Editing an antibody against ribonuclease VapC

The target, VapC from a Candidatus Bathyarchaeota archaeon, possibly a single domain: MKVVDASIISAFILKEPDWEELANIVSKATTIDHAMKETLNAIWKAYEKGYISREDAETKGKALIRLFDSNLEVIDEAQVIQEAFKIALSKNTTIYDSLYIALAKLTSTKLYTLDKKQAQKSQDIVEVELLK

The starting antibody Fv: VH: EVQLQQSGAELVRPGASVKLSCTASGFNITGYRMHWVKQRPEQGLEWIGRINAYVDTTRYAPKFQDKATITADTSSNTAYLQLSSLTSEDTAVYYCTRDASGSRHYLGYWGQGTTLTVSS VL: DIQMTQTTSSLSASLGDRVTISCRASQDIHKFVNWYQQKPDGTVKLLIYYTSRLESGVPSRFSGSGSGTDYSLTISNLEQEDIATYFCQQYLRNLMTFGGGTKLEIK

Folding the sequences together gives this model.
């Protein structure tokens, strides 16, 4: 079982460099429902900056919903929020980042991320895999 | 008020197929996942699968992967369960359900159930 | 597959009793457990979600607890309307699995 944060999901949906290597990771992973909002915001930013068209943004939004419904095991943030808050206070990190750390900790599961700061903050709490 | 109205009882022969329906009122089925649950006489509940009618995706329990097909018709606000190659093991009550308000992981609304009898 | 086991299939109790119904998972499910009530007429209701949180409209005499692999539903001050079958259900993975049910009868 793998926990993925929004950095992995966003890279996959937006087809960032080497996104094909993420397919096996996202095909059977767990995440927090907040990752939907984070990824939709990343899609919106790509549109706002002119990197993708409105039509492409809408297509990616639907692909994201499909990924969450078919491939990802999605956990309600309310179920990990108390542990996430403890982590955020002790590691001086955001509640949003701490949600994924809390999920990995509570399920004894490895956290996968593309975010170097996320990996650094989480490595003494949970097992972490930083991808390139 | 949220309601799930299921189709009436069915009596079918072994080897046949059947399609059960569940019509929703008080909400749009594109806004929630719709689930199907099986209960054989004097036995427990078995989750069959679900559909997300907004993106037309399905998920099935492994036991039902080759037995059940879940579809939806958004224009009639109706979810369907088709069961193929019927045997006596398919004799059961079948419930349609919807996710609870404010949560995607709880079966908060249940239909009245449809009795299926598979008999020679 | 995560299996949910309710070893007690039938339980008899008196009005006013405190009743505990047990459920065991085949692996740690991290409190991702719901409880449902099925009345004799077939009507099914969600009672409890996430181990211990009451669904809206559920009487406070119902409570849930547990962690790891062991979970329970407790009914305090048992009432006639509590005659039903009670099911636990896990949702840790994208597959829902129910326990076999515990039928509660009033003697």
């Amino acid at each position: 079982m793998k926990v993925v944060d929004a950095s992995i999901i966003s890279a996959f949906i937006l087809k960032e460099p080497d996104w094909e290597e993420l397919a096996n990771i996202v095909s059977k992973a767990t995440t927090i429902d907040h990752a939907m909002k984070e990824t939709l915001n990343a899609i919106w930013k790509a549109y706002e900056k002119g990197y993708i068209s409105r039509e492409d943004a809408e297509t990616k939004g639907k692909a994201l919903i499909r990924l969450f419904d078919s491939n990802l095991e999605v956990i309600d943030e309310a179920q990990v929020i108390q542990e996430a808050f403890k982590i955020a206070l002790s590691k001086n990190t955001t509640i949003y980042d701490s949600l994924y750390i809390a999920l990995a900790k509570l399920t004894s599961t490895k956290l996968y991320t593309l975010d170097k700061k996320q990996a650094q903050k989480s490595q003494d709490i949970v097992e972490v895999e930083l991808l390139k | 008020e949220v309601q799930l109205q299921q189709s009436g009882a069915e009596l079918v022969r072994p080897g046949a197929s059947v399609k059960l329906s569940c019509t929703a009122s008080g909400f749009n089925i594109t806004g929630y996942r719709m689930h199907w649950v099986k209960q054989r006489p004097e036995q427990g509940l078995e989750w069959i699968g679900r559909i997300n009618a907004y993106v037309d995706t399905t998920r099935y329990a492994p036991k039902f992967q080759d037995k059940a097909t879940i579809t939806a018709d958004t224009s009639s606000n109706t979810a369907y369960l088709q069961l193929s190659s019927l045997t006596s093991e398919d004799t059961a009550v079948y419930y349609c359900t919807r996710d609870a308000s404010g949560s995607r992981h709880y079966l908060g609304y249940w239909g009245q159930g449809t009795t299926l009898t598979v008999s020679s | 597959d995560i299996q949910m086991t309710q070893t007690t299939s039938s339980l008899s109790a008196s009005l006013g009793d405190r009743v505990t119904i047990s459920c065991r998972a085949s692996q740690d499910i991290h409190k991702f457990v719901n409880w449902y009530q099925q009345k004799p007429d077939g009507t099914v209701k969600l009672l409890i979600y996430y181990t211990s949180r009451l669904e809206s409209g559920v009487p406070s005499r119902f409570s849930g607890s547990g962690s790891g692999t062991d979970y329970s539903l407790t009914i305090s001050n048992l009432e006639q309307e509590d005659i039903a079958t009670y099911f636990c259900q896990q949702y840790l993975r994208n597959l829902m699995t129910f326990g076999g049910g515990t039928k509660l009868e009033i003697k």

The site runs from a helical stretch around Asp69, along the strand from Leu72 to Ile75, to Asp76 and Gln79, with Met1, Leu106 and Thr107 alongside. At the start, heavy CDR-H1 and CDR-H2 gather around Asp69, CDR-H3 reaches Val74 and Gln79, and the light chain covers Glu73, Gln79 and Leu106.

Antibody residues are always marked heavy or light, and unmarked residues are the target's. Numbering is sequential along each chain. Each round edits the template, the best design so far, and is compared with it. All structures and binding effects here are computed, and none is measured.

Round 1. What does heavy R33Q + light Y91H do?

Result: Predicted affinity decreases. In the template, heavy Arg33 (CDR-H1) forms a salt bridge with Asp69, and light Tyr91 (CDR-L3) hydrogen bonds to Gln79. Glutamine has no charge and histidine has less reach, so either could be responsible. The edited complex is too uncertain to show new contacts.

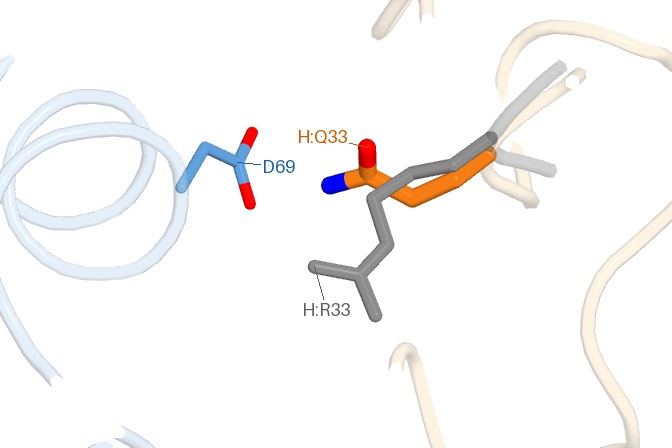
Heavy R33Q near Asp69, with the old side chain gray, the new one orange and target residues blue. These views use one predicted model apiece and draw its polar contacts as dashes; some don't hold up in repeat predictions, and the text doesn't count them.

Round 2. How does heavy R50K + light L92F fare?

Result: It comes out behind in the prediction. Heavy Arg50 (CDR-H2) hydrogen bonds to the Asp69 backbone, while light Leu92 (CDR-L3) only grazes Glu73. Lysine may miss that bond, or phenylalanine may fit poorly, but no reliable structure emerges to tell.

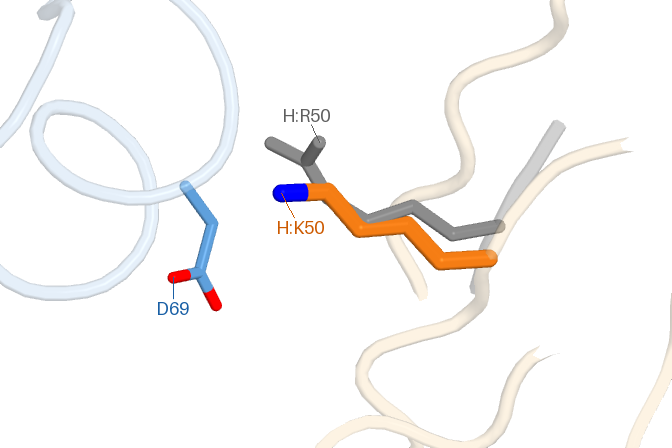
Heavy R50K near Asp69.

Round 3. What happens with heavy N52R?

Result: The edit is predicted to be harmful. Heavy Asn52 (CDR-H2) sits against Asp69 and hydrogen bonds to it. Arginine's placement is unresolved, but it may be too long for a spot already close to other arginines.

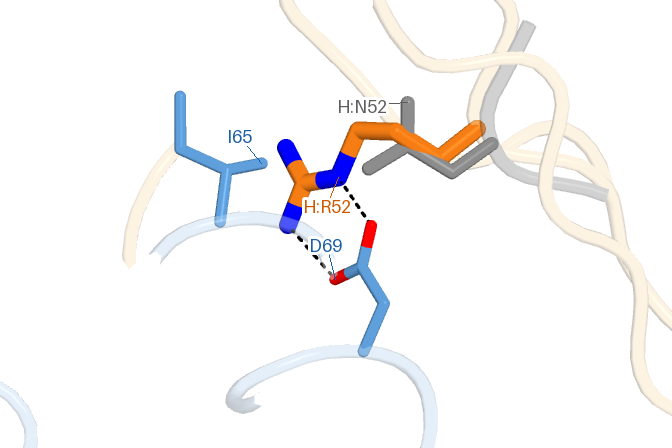
Heavy N52R with Ile65 and Asp69.

Round 4. What about heavy G31R + heavy H105T + light R93G?

Result: Predicted affinity decreases, and the binding arrangement becomes uncertain. Heavy Gly31 (CDR-H1) has no stable contact to lose. Heavy His105 (CDR-H3), however, bonds to the Val74 backbone, and light Arg93 (CDR-L3) rests on Met1 and Glu73. Shortening these side chains may remove support along the strand.

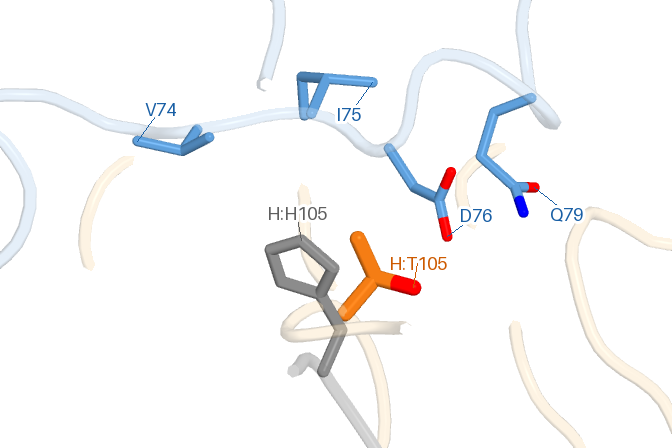
Heavy H105T with Val74, Ile75, Asp76 and Gln79.

Round 5. What does light L92V change?

Result: The edit is predicted to be harmless, with no real gain, so the template stays. Valine, like leucine, just brushes Glu73 and offers its charge nothing. Hydrogen bonds from heavy Tyr106 to Gln79 and from the light Asn94 backbone to Glu73 disappear at little apparent cost.

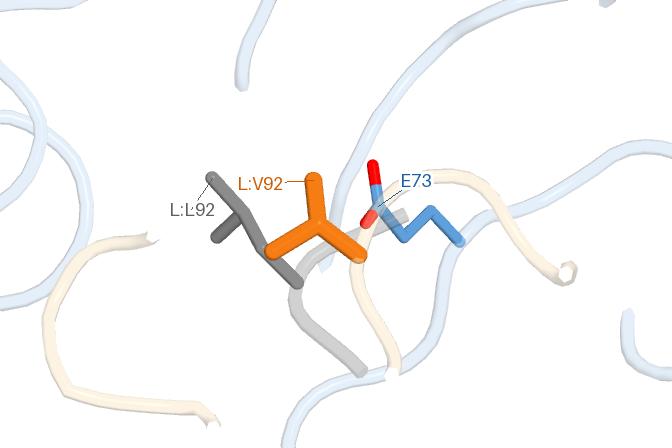
Light L92V near Glu73.

Round 6. How does heavy Y54D + heavy H105V + light N94K compare?

Result: It comes out far behind in the prediction, without a dependable structure. In the template, heavy Tyr54 (CDR-H2) lies against Lys62 and Ile65, heavy His105 bonds to Val74, and light Asn94 (CDR-L3) meets Glu73. Aspartate lacks the ring and valine cannot make a side-chain hydrogen bond, but the blame cannot be divided.

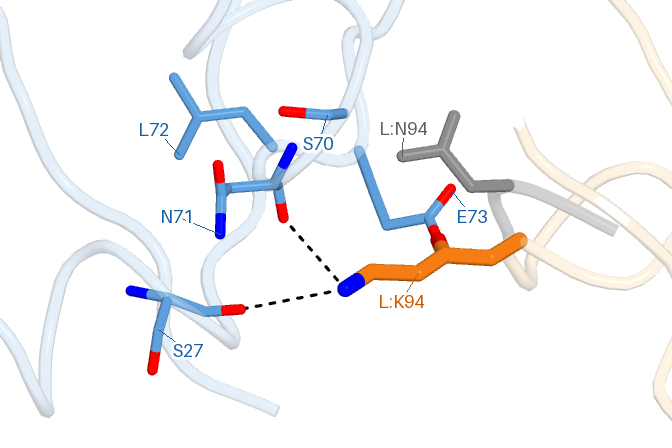
Light N94K with Ser70, Asn71, Leu72 and Glu73.

Round 7. What follows from light L92R?

Result: Predicted affinity increases greatly, and this becomes the template. Leucine's glancing contact becomes a salt bridge with Glu73, probably because arginine supplies both reach and opposite charge. Heavy Arg104 (CDR-H3) also gains a salt bridge with Asp76, and heavy Val55 settles against Arg66. The hydrogen bonds lost in round 5 go here too.

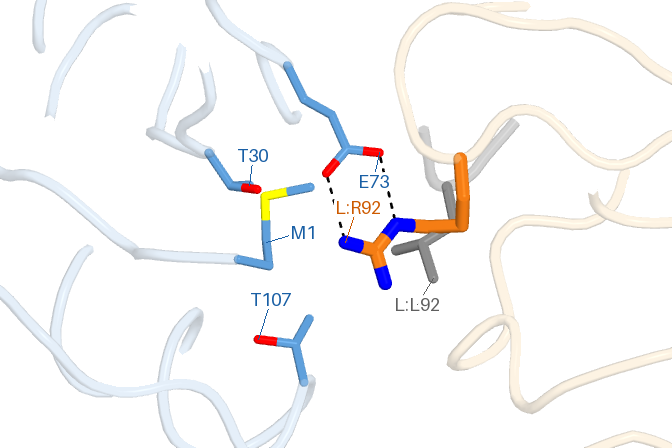
Light L92R with Met1, Thr30, Glu73 and Thr107.

Round 8. And light R92N?

Result: The prediction puts it far behind, with no trustworthy placement. Short, neutral asparagine cannot replace the salt bridge to Glu73, which suggests that polarity alone is not enough here.

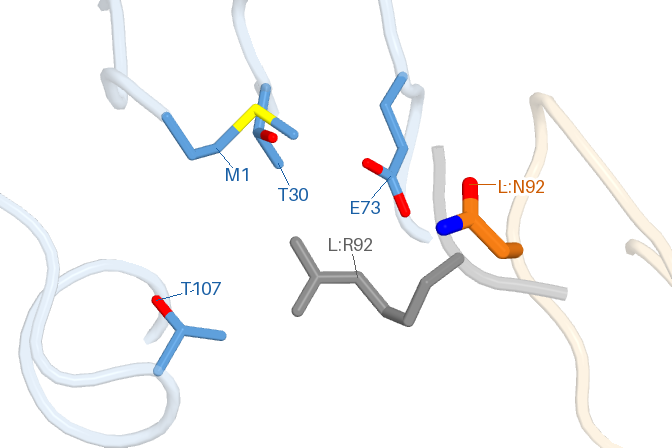
Light R92N with Met1, Thr30, Glu73 and Thr107.

Round 9. What does heavy G102F + light R93N do?

Result: The pair is predicted to be helpful and is carried forward. Heavy Gly102 (CDR-H3) has no lasting contact, whereas phenylalanine lies against Asp33, Met36, Phe68 and Val74. Light Asn93 keeps arginine's Met1 contact and backbone bond to Glu73, and light Tyr50 gains a hydrogen bond to Asp76. Covering a largely hydrophobic patch is a plausible cause, though neither edit is tested alone.

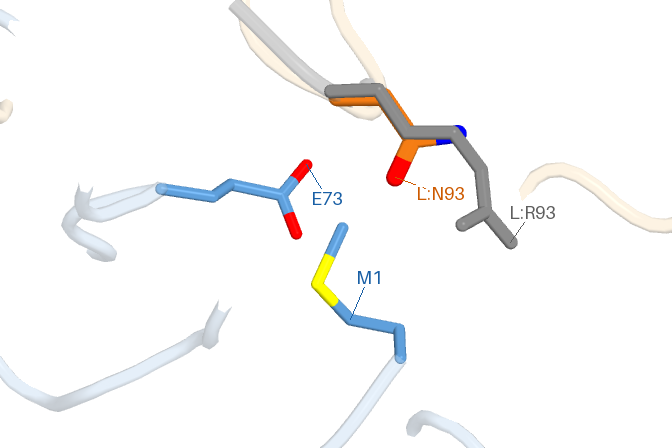
Light R93N with Met1 and Glu73.

Round 10. How does heavy T57N + heavy D99Q + light H30S fare?

Result: It comes out ahead in the prediction, and all three edits join the template. Heavy Asn57 (CDR-H2) keeps threonine's hydrogen bond to Asp69, and heavy position 99 (CDR-H3) has no regular contact either way. Light Ser30 (CDR-L1) still touches Leu106 and Thr107 but loses histidine's bond to the Leu106 backbone. Nearby, heavy Arg50 gains a salt bridge with Asp69 and heavy Arg33 a bond to its backbone. That tighter network may explain the gain, but no single edit can be credited.

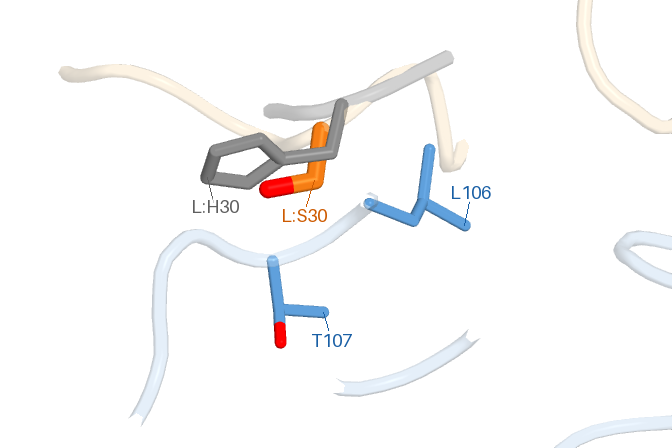
Light H30S with Leu106 and Thr107.

Round 11. What happens with light S30F + light N94K?

Result: Predicted affinity decreases. Light Phe30 keeps Thr107 but loses Leu106, and light Arg92 slips off Thr107. Light Lys94 bonds to the backbone of Asn71, where asparagine bonds to that of Leu72. The larger side chains may disturb the fit.

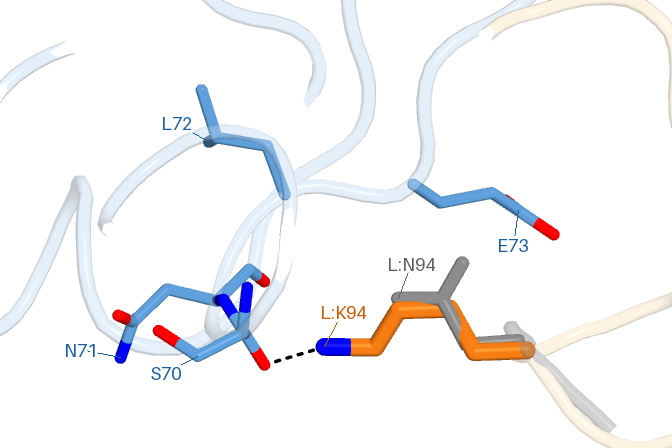
Light N94K with Ser70, Asn71, Leu72 and Glu73.

Round 12. What is the effect of light F32L?

Result: The edit is predicted to be harmful. Light Phe32 (CDR-L1) spans Ile75, Gln79 and Thr107, while leucine touches only Glu73. Light Tyr50 also loses its bond to Asp76. The broad ring seems to matter beyond being hydrophobic.

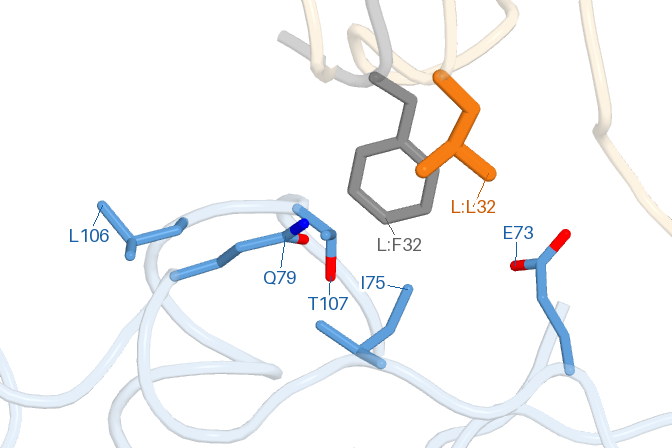
Light F32L with Glu73, Ile75, Gln79, Leu106 and Thr107.

Round 13. What about heavy F102A + heavy R104N + light N94Y?

Result: Predicted affinity decreases sharply, and the new contacts cannot be read. The edits remove the heavy Phe102 ring from Phe68 and Val74, the charge that pairs heavy Arg104 with Asp76, and the light Asn94 side chain that bonds to Leu72. Any of these could contribute.

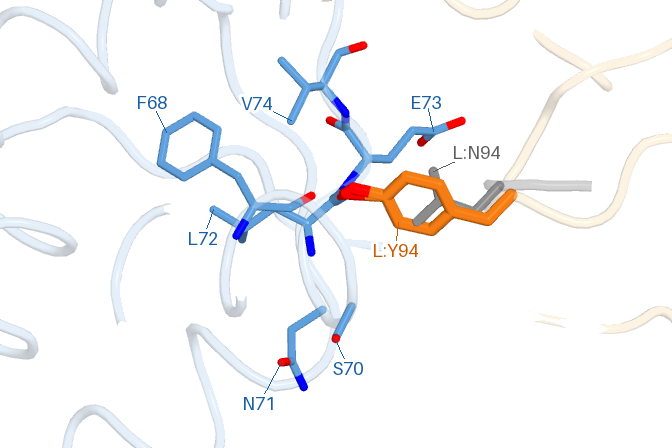
Light N94Y with Phe68, Leu72, Glu73 and Val74.

Round 14. How does heavy R50H + light R53N + light R92Q compare?

Result: It comes out behind in the prediction. Heavy His50 loses hold of Asp69, light Asn53 (CDR-L2) drops arginine's bond to the Ala78 backbone, and light Gln92 merely skims Glu73. Heavy Arg59 picks up a bond to the Asp69 backbone, which apparently cannot offset the lost salt bridges.

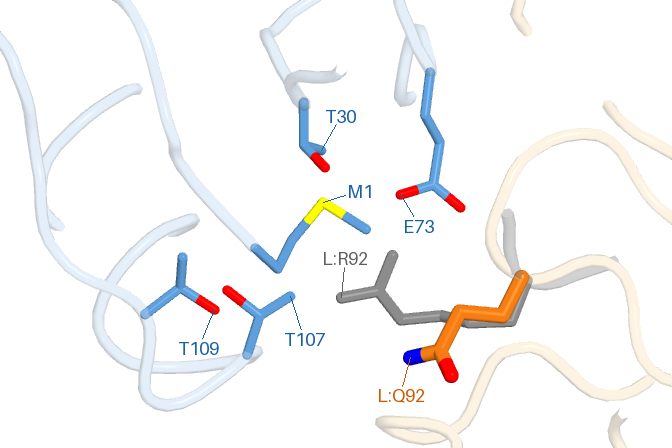
Light R92Q with Met1, Thr30, Glu73, Thr107 and Thr109.

Round 15. What does heavy R59N + heavy F102L + light N94T do?

Result: The set is predicted to be very harmful. Heavy Asn59 (CDR-H2) loses arginine's bond to the Ser70 backbone. Heavy Leu102 keeps Phe68 and Val74 but leaves Asp69, and light Thr94 trades the Leu72 bond for one from its own backbone to Glu73. Unedited heavy Arg50 also lets go of Asp69, and light Tyr50 loses its Asp76 bond, so the damage seems to spread.

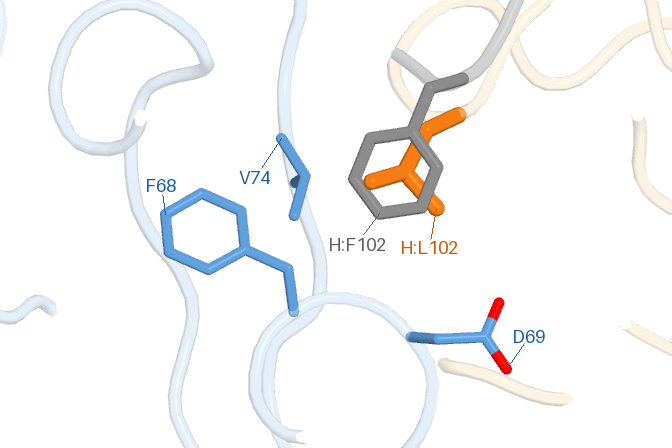
Heavy F102L with Phe68, Asp69 and Val74.

Round 16. What follows from heavy R33K + heavy R50D?

Result: Predicted affinity decreases. Heavy Lys33 keeps the salt bridge with Asp69 but not the backbone bond. Heavy Asp50 makes no stable contact, and its negative charge probably suits Asp69 poorly. Heavy Arg59 also loses Ser70.

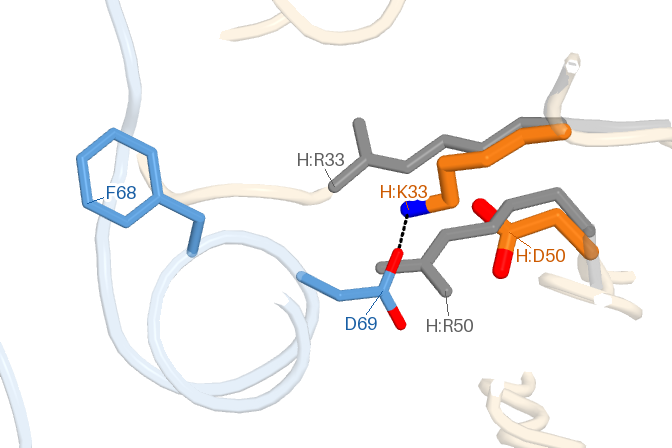
Heavy R33K + heavy R50D with Phe68 and Asp69.

Round 17. How does heavy Y32F + heavy F102G + light N93G fare?

Result: The prediction places it behind. Heavy position 32 (CDR-H1) has no persistent contact before or after. Heavy Gly102 gives up Phe68, Asp69 and Val74, while light Gly93 keeps its backbone bond to Glu73 but loses Met1. Lost surface contact is a likely cause, though the edits are not separated.

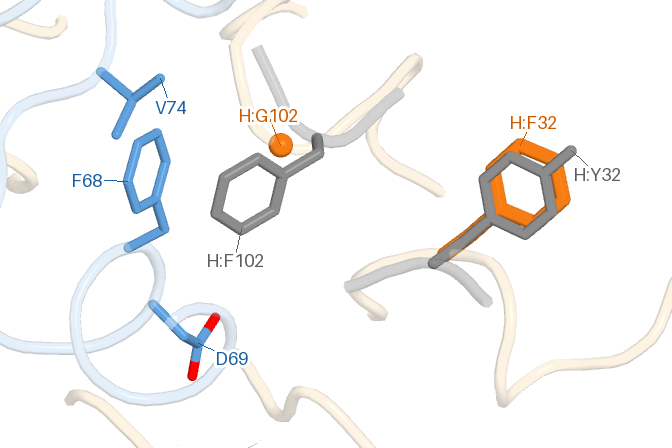
Heavy F102G + heavy Y32F with Phe68, Asp69 and Val74.

The best design is the template from round 10, carrying heavy T57N + D99Q + G102F and light H30S + L92R + R93N. It comes out far ahead of the start in the prediction, with a confidently modelled interface.

Its sequence: VH: EVQLQQSGAELVRPGASVKLSCTASGFNITGYRMHWVKQRPEQGLEWIGRINAYVDNTRYAPKFQDKATITADTSSNTAYLQLSSLTSEDTAVYYCTRQASFSRHYLGYWGQGTTLTVSS VL: DIQMTQTTSSLSASLGDRVTISCRASQDISKFVNWYQQKPDGTVKLLIYYTSRLESGVPSRFSGSGSGTDYSLTISNLEQEDIATYFCQQYRNNLMTFGGGTKLEIK

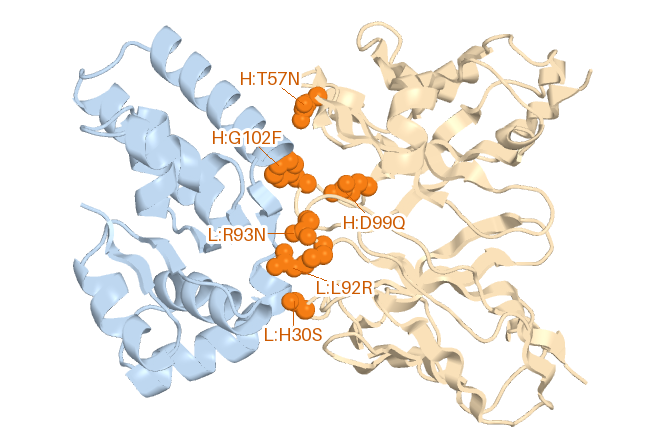
The final complex, with the target pale blue, the binder pale orange and side chains that differ from the start as orange spheres.

The predictions favor arginines facing this target's acidic residues. The clearest case is light Arg92 at Glu73, supported by single edits. Heavy Arg33 and Arg50 at Asp69, and heavy Arg104 at Asp76, fit the pattern, though they are only edited in combinations. Small polar side chains at heavy 52 and 57 complete the Asp69 network, while heavy Arg59, heavy His105 and light Asn94 bond to the target's backbone.

They also favor aromatic rings at light 32, over Ile75 and Thr107, and, less directly, at heavy 102, over Phe68 and Val74. They argue against neutral residues at light 92, shrinking those rings, replacing heavy Arg50, and forcing an extra arginine into heavy 52.